# Designing a minibinder against POP5

POP5 is a protein subunit of ribonucleases P and MRP, two enzymes that process RNA. The target here comes from the fungal order Taphrinales, and the sequence used may be only one domain of the protein.

Target sequence: MVRLKNRYILFEVLHPSTEVLSISQRQLVDMLRDEVALNFGKHGSGLLASSLHLKYYSSMTGRGILQADRAHYRLAWAALTYLKLPGQHRVSNEAIGPVIKVLGISGTIRKAEERLISVDQHQLFIQG

Starting binder, a minibinder of 81 residues: HEEEAEKLIEEQAESVSRIIRHHLKLFEDMPGLPTPINFSLDVIDKNGNIKPVNTEIIVSSMKEVDKEIEKLRKKLLKAAQ

The two are predicted to dock like this:
């Protein structure tokens, strides 16, 4: 009986307008795994790290889709929320620099892809 | 198994094509800009196991998309064997 159920977290790296910051897939995955280890210990990070897969990522848009198993997706969500990115620093207890925003969570990869495209279309609508 | 494996490959190739073309449209005002996009795709091997295949696809124009998708399709077929 092996039926894996996953959750797909659509996220975006938001850049400040004055900085050109490009985070590679490898950097992002490494930082996520370190964040999980920091917050959830060696045992938790071992189980979660084997189930985390970055299904899609574009360093050009900063948007990605992170797969996590259903049992632990909230840990992956928290790790994304607390992740400290290169160039982020604090001024008067406020974080300055690039941050990660979770855009949505889906039960299938297809729904996550549809949401990704929808977000981009909405952004073009606002610009145009 | 072989029918399911080929169907999964085709579905993922179509999904990747859609995403790449969408991405190229987002940057159409910067023609020729290389656009690297990372994917983790699934393959059913001949034992029936699901295996991830990580790939980076780099395109700079719509002209390249069909060729890159064909290369991806062949890579996934090879990984299924």
């Amino acid at each position: 009986m092996v039926r894996l159920k996953n959750r797909y977290i659509l996220f975006e790296v938001l850049h400040p307008s004055t900085e050109v910051l490009s985070i590679s897939q490898r950097q992002l995955v490494d930082m996520l795994r370190d964040e999980v280890a920091l917050n959830f210990g060696k045992h938790g990070s071992g189980l979660l790290a084997s189930s985390l897969h970055l299904k899609y990522y574009s360093s050009m848009t900063g948007r990605g889709i992170l797969q996590a198993d259903r049992a632990h997706y909230r840990l992956a969500w928290a790790a994304l929320t607390y992740l400290k990115l290169p160039g982020q620093h604090r001024v008067s207890n406020e974080a300055i620099g690039p941050v990660i925003k979770v855009l949505g969570i889906s039960g299938t990869i297809r729904k996550a892809e549809e949401r990704l495209i929808s977000v981009d279309q909405h952004q073009l609508f606002i610009q145009g | 198994h072989e029918e399911e494996a080929e169907k999964l490959i085709e579905e993922q190739a179509e999904s990747v094509s859609r995403i790449i073309r969408h991405h190229l449209k987002l940057f159409e005002d910067m023609p020729g800009l290389p656009t690297p996009i990372n994917f983790s795709l699934d393959v059913i091997d001949k034992n029936g196991n699901i295996k991830p295949v990580n790939t980076e696809i780099i395109v700079s124009s719509m002209k390249e998309v069909d060729k890159e998708i064909e290369k991806l399709r062949k890579k996934l077929l090879k990984a299924a064997q």

The site combines a strand running from L54 to S58, the following loop from S59 to T61, and a helical face stretching from R110 to Q127. Q25, on another helix, also contributes. The binder lays its first helix across the target's helical face, pairs its first strand with the target's strand, and reaches the target's M60 with the loop between those elements.

All structures and changes in binding described here are a computer model's predictions, and none is an experimental observation. Each candidate is made from the best design so far, called the baseline, and is compared with it.

## The strand pairing and the target's M60 loop

The first candidate changes the binder's S to K at position 40. In the starting design, S40 lies against the target's K55 and hydrogen-bonds with it, partly through the paired backbones. Computed binding goes down sharply, and the mutation is discarded. The model cannot place this binder with confidence. A long, positive side chain directly beside K55 probably brings both crowding and charge repulsion to the strand pairing.

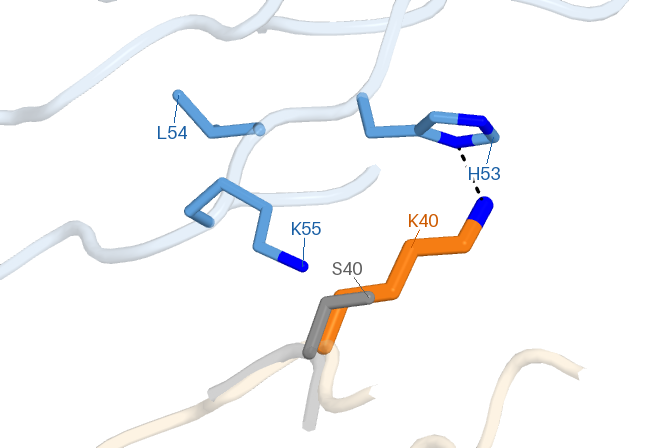
S to K at position 40 beside the target's H53, L54 and K55, with the old side chain in gray, the new one in orange and target residues in blue. In every panel, a dashed line is a polar contact in that particular model; the text goes by what most predictions agree on, which may be fewer bonds.

The next mutation is H to F at position 23, in the binder's first helix. H23 hydrogen-bonds to the target's S58 and rests against M60 and T61. This candidate is expected to be a weaker binder, so H23 stays. No reliable bound structure emerges, but the chemistry suggests a reason: phenylalanine is larger than histidine and offers no polar group to the hydroxyl of S58.

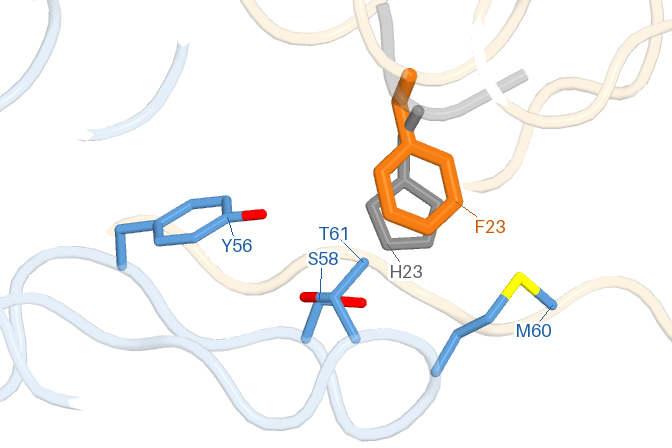
H to F at position 23, with the target's Y56, S58, M60 and T61.

In the binder's loop, L33 lies against the target's M60. With L to F at position 33, the modelled interface improves greatly, and this candidate becomes the baseline. F33 still meets M60, and the binder's T35 now does too. In the binder's helix, L26 gains contact with the target's Q121 and F27 with D120, while H23 loses T61. Aromatic rings pack well against methionine, and the larger side chain may also settle the neighboring helix into a better fit.

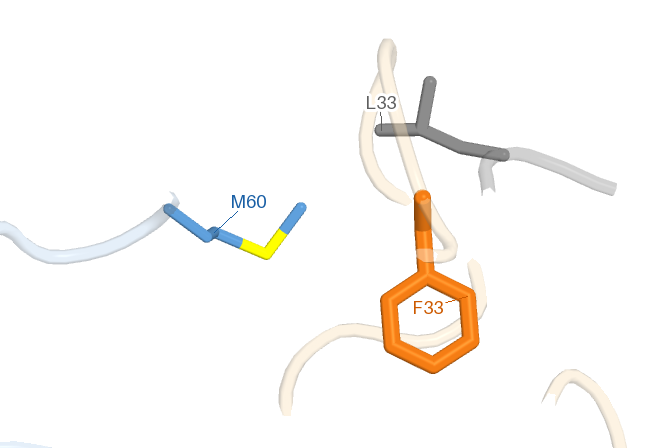
L to F at position 33, next to the target's M60.

## Around the edges of the interface

One candidate combines D to E at position 42 with I to K at position 50. The binder's D42 forms a salt bridge with the target's K55, whereas I50, on the second strand, has no lasting contact with the target. The pair is predicted to bind much more weakly and is dropped. E42 only grazes K55 and Q67, and K50 finds no steady partner. The binder's P52 loses contact with the target's H53, although its R18 now lies against R110. Glutamate keeps the charge but may be too long for the salt bridge. The lysine could also be responsible, since the two mutations are not separated.

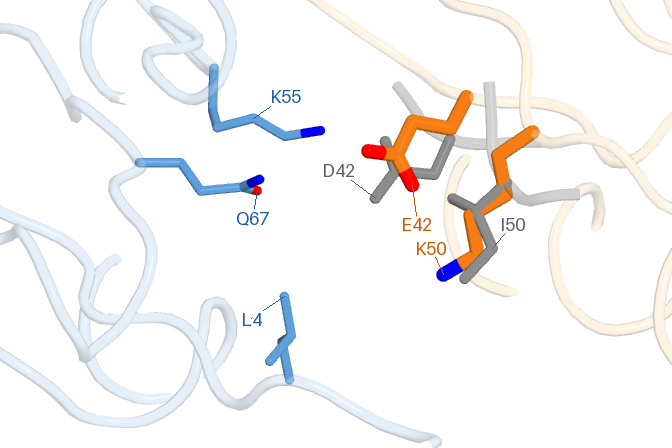
D to E at position 42 and I to K at position 50, with the target's L4, K55 and Q67.

Q12, in the binder's first helix, makes no persistent contact with the target. Changing Q to D at position 12 sends computed binding far down, and the baseline stands. D12 has no regular partner either, and the only new contact is between the binder's R18 and the target's R110. The contacts do not readily explain so large a loss, though aspartate's poor fit in helices may contribute.

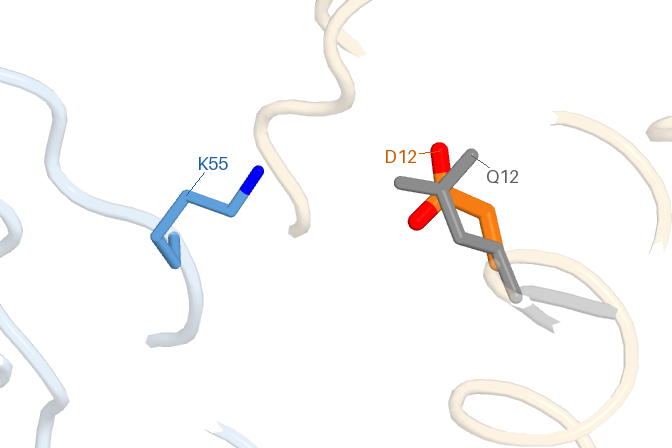
Q to D at position 12, with the target's K55.

The following candidate carries G to A at position 32, a binder loop residue that only brushes the target's M60. The modelled interface deteriorates severely, so glycine is retained. A32 makes no steady contact. The binder's H23 hydrogen-bonds to the target's S58 in this model, but the L26–Q121 and F27–D120 contacts that arrived with F33 disappear. Glycine can adopt backbone angles that are difficult for alanine, and the loop may depend on that freedom.

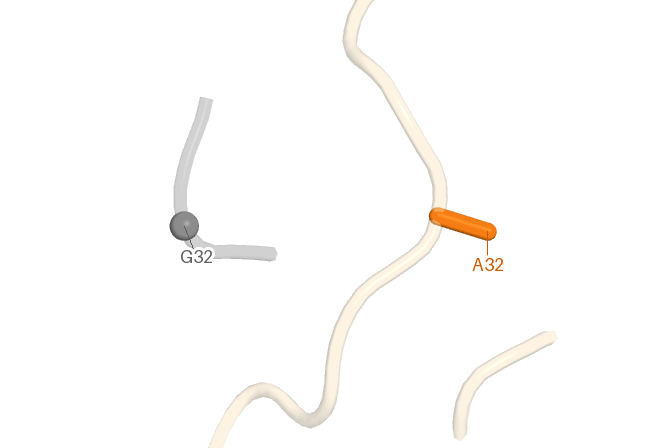
G to A at position 32, with the old binder laid onto the new pose and no target residue near enough to be drawn.

## Where the binder's helix and strand meet the target

The binder's S15 hydrogen-bonds to the target's E113. After S to Y at position 15, computed binding is essentially unchanged, and the baseline keeps its serine. Y15 lies against the target's I109 and E113. The added packing apparently offsets the lost hydrogen bond, and there seems to be room here for a large side chain.

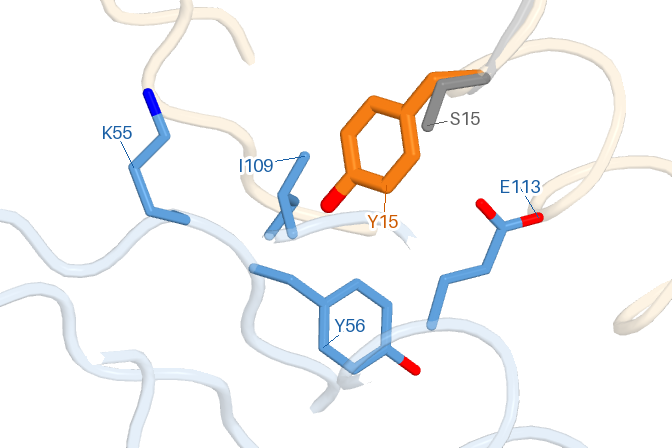
S to Y at position 15, with the target's K55, Y56, I109 and E113.

One helical turn along comes I to D at position 19. The binder's I19 nestles among the target's Y56, E113 and I117. This candidate is expected to be a far weaker binder and is set aside. Its placement on the target is uncertain. Aspartate would put a negative charge in a largely hydrophobic patch, close to the negative E113, which probably accounts for the loss.

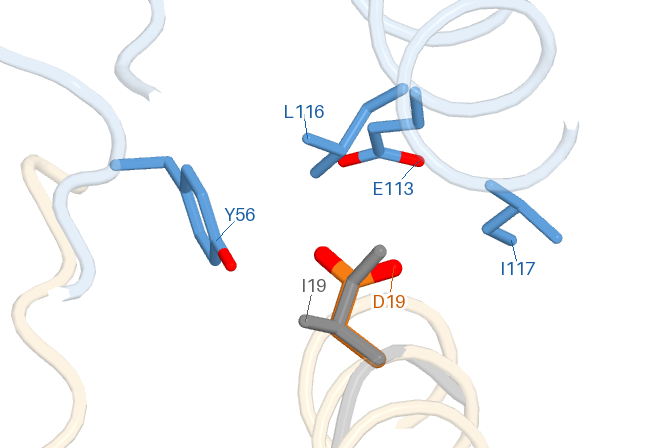
I to D at position 19, with the variant laid onto the earlier design's pose beside the target's Y56, E113, L116 and I117.

Another candidate joins Q to L at position 12 with F to L at position 39. The binder's Q12 has no steady target partner, while F39, on its first strand, presses against the target's Y56. Computed binding falls steeply, and neither mutation is kept. The model finds no dependable way to dock the pair. Losing the aromatic ring beside Y56 is a plausible cause, but position 12 has already proved sensitive and may share the responsibility.

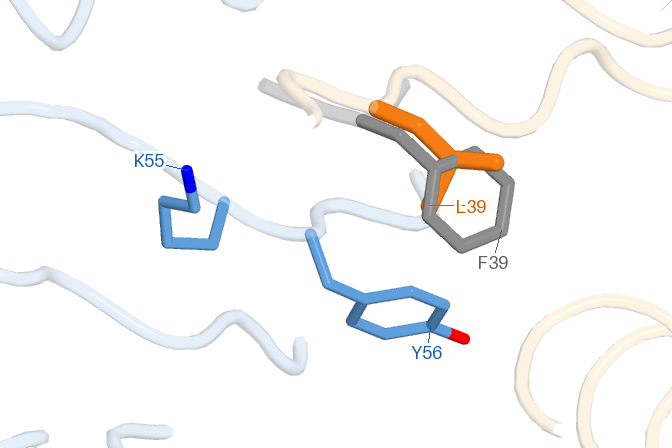
F to L at position 39, with the target's K55 and Y56.

The binder's H22 rests on the target's I117 and D120 and hydrogen-bonds to D120. With H to Y at position 22, the design is predicted to bind much more weakly, leaving the baseline in place. No convincing bound arrangement is found. Tyrosine could also donate a hydrogen bond, so its length and bulk are the likelier problem between the two helices.

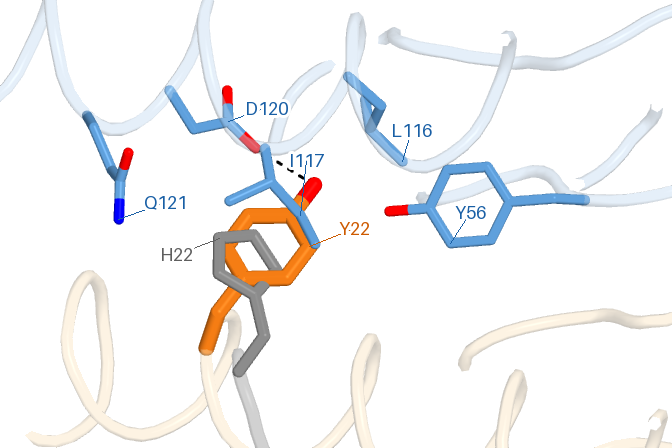
H to Y at position 22, with the target's Y56, L116, I117, D120 and Q121.

Next, L to R at position 26 is combined with D to Y at position 42. The binder's L26 packs against the target's D120, Q121 and L124, and D42 pairs with K55. The modelled interface deteriorates greatly, and both mutations are abandoned. R26 hydrogen-bonds to the target's backbone at D120 and Q123 and lies against D120 and F125, giving up Q121 and L124. Y42 scarcely reaches K55, and the binder's P52 loses the target's H53. The new hydrogen bonds apparently cannot make up for the lost leucine packing, the lost salt bridge, or both.

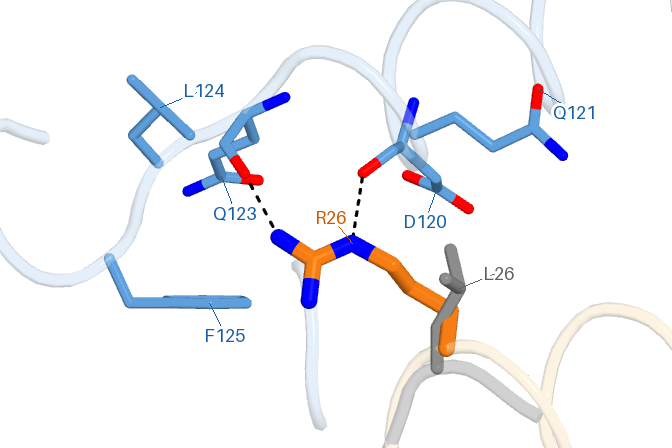
L to R at position 26, with the target's D120, Q121, Q123, L124 and F125.

D to G at position 42, made alone, removes the binder side chain that forms the salt bridge with the target's K55. Computed binding goes down by a wide margin, so D42 remains. The model gives no trustworthy complex. Glycine may loosen the strand as well as removing the charge. Still, every replacement tried here gives up the aspartate's salt bridge and appears in a much poorer design, which suggests that this interaction matters.

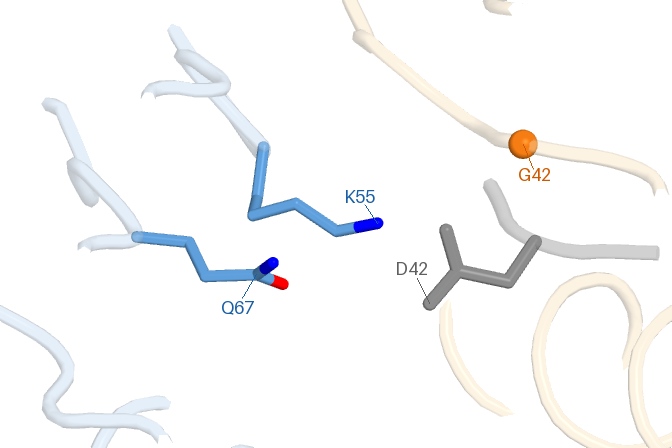
D to G at position 42, with the target's K55 and Q67.

A further candidate pairs I to M at position 19 with F to V at position 39. Both original binder residues touch the target's Y56, and I19 also meets E113 and I117. The result is expected to be a much weaker binder and is not carried forward. M19 keeps the isoleucine's partners and adds L116, and the binder's R18 comes to lie against R110. V39, however, makes only glancing contact with the target's Q25, L54, K55 and Y56. The contacts point to the smaller residue at position 39 as the likelier cause, although neither mutation is tested alone.

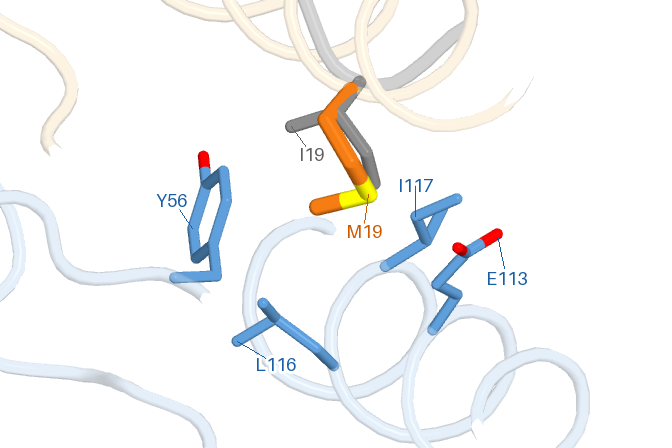
I to M at position 19, with the target's Y56, E113, L116 and I117.

## Side chains along the target's strand and helical face

The binder's N38 touches the target's Q25 and shares a backbone hydrogen bond with Y57. With N to F at position 38, the design is predicted to bind more tightly, and it becomes the new baseline. F38 preserves the backbone bond and spreads its ring over the target's Q25, L54, Y56 and Y57. The binder's H23 also hydrogen-bonds to S58. The ring probably covers hydrophobic surface that asparagine left open, without disturbing the strand pairing.

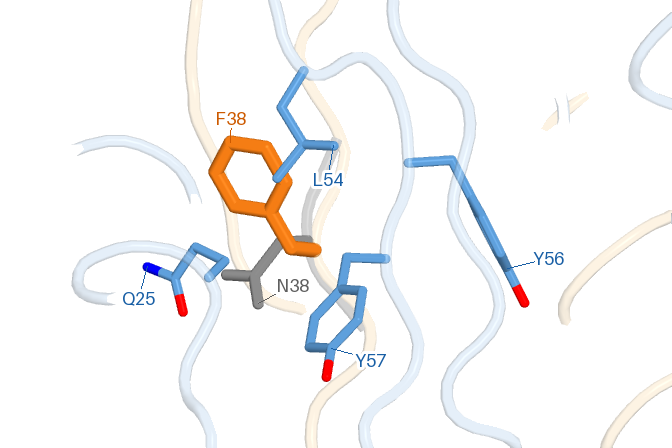
N to F at position 38, with the target's Q25, L54, Y56 and Y57.

Two neighbors in the binder's helix then change together: H to L at position 22 and H to N at position 23. H22 packs on the target's I117 and D120 and hydrogen-bonds to D120, while H23 bonds to S58 and touches M60. Computed binding goes up, and both mutations enter the baseline. L22 gives up its hydrogen bond but fits against I117, D120 and Q121. N23 keeps S58 and M60 and adds a hydrogen bond to Y56.

The contacts shift farther along the helix too. The binder's E11 forms a salt bridge with the target's R110, and I19 packs on L116 and I117 in place of E113. The binder's R18 loses its salt bridge with E113 but also moves away from the like charge of R110. Compact side chains, hydrophobic at 22 and polar at 23, may seat the helix better, consistent with the losses seen with tyrosine and phenylalanine there. Neither mutation can be credited separately.

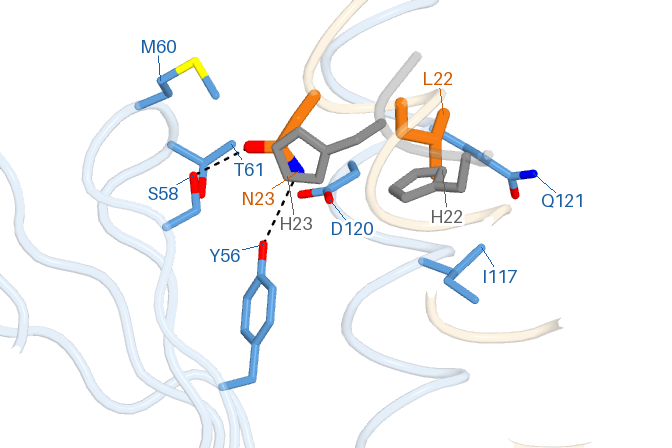
H to L at position 22 and H to N at position 23, with the target's Y56, S58, M60, T61, I117, D120 and Q121.

In this baseline, the binder's R18 forms a salt bridge with the target's E114 and lies along I117. R to M at position 18 gives a candidate that is predicted to bind far more weakly, and arginine is kept. The model no longer settles on a credible complex. Methionine could supply similar hydrophobic packing but cannot pair with E114, so the missing charge is the likely cause.

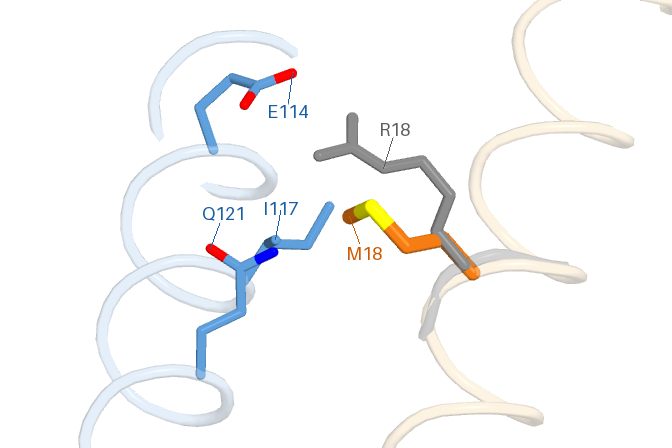
R to M at position 18, with the variant laid onto the earlier design's pose beside the target's E114, I117 and Q121.

## What the predictions favor on POP5

The best design carries four mutations: H to L at position 22, H to N at position 23, L to F at position 33 and N to F at position 38. Its interface is modelled with confidence, and it is expected to be a much stronger binder than the starting design.

Final sequence: HEEEAEKLIEEQAESVSRIIRLNLKLFEDMPGFPTPIFFSLDVIDKNGNIKPVNTEIIVSSMKEVDKEIEKLRKKLLKAAQ

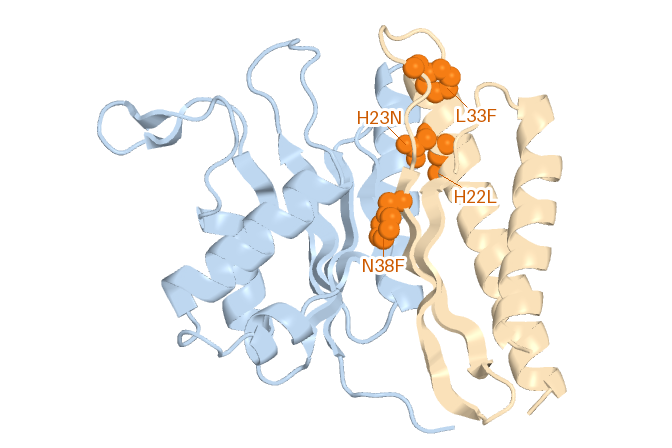
The whole final complex, with the target in pale blue, the binder in pale orange and the side chains that differ from the start as orange spheres.

Along the target's strand, the predictions favor intact backbone pairing with aromatic side chains alongside it. The binder's F38 covers the target's Q25, L54 and Y56, and F39 also meets Y56. Beside the target's K55, they favor a small polar residue at binder position 40 and aspartate at 42. At the target's M60, they favor phenylalanine at binder position 33, preceded by glycine and supported by F27 and I37.

On the target's helical face, the favored binder has hydrophobic residues at 19, 22 and 26, covering the stretch from L116 to L124. A compact polar residue at 23 hydrogen-bonds to the target's Y56 and S58. Complementary charges flank this core, with the binder's R18 facing E114 and its E11 facing R110, although position 11 is never varied. Position 15 accepts either serine or tyrosine.

The predictions argue against a positive charge at binder position 40, a negative one at 19, large aromatic rings at 22 or 23, and the removal of R18 or D42. Shrinking F39 and placing arginine at 26 also look unfavorable, though both are seen only alongside other mutations. Even binder residues with little or no target contact, such as Q12 and G32, are best changed with caution.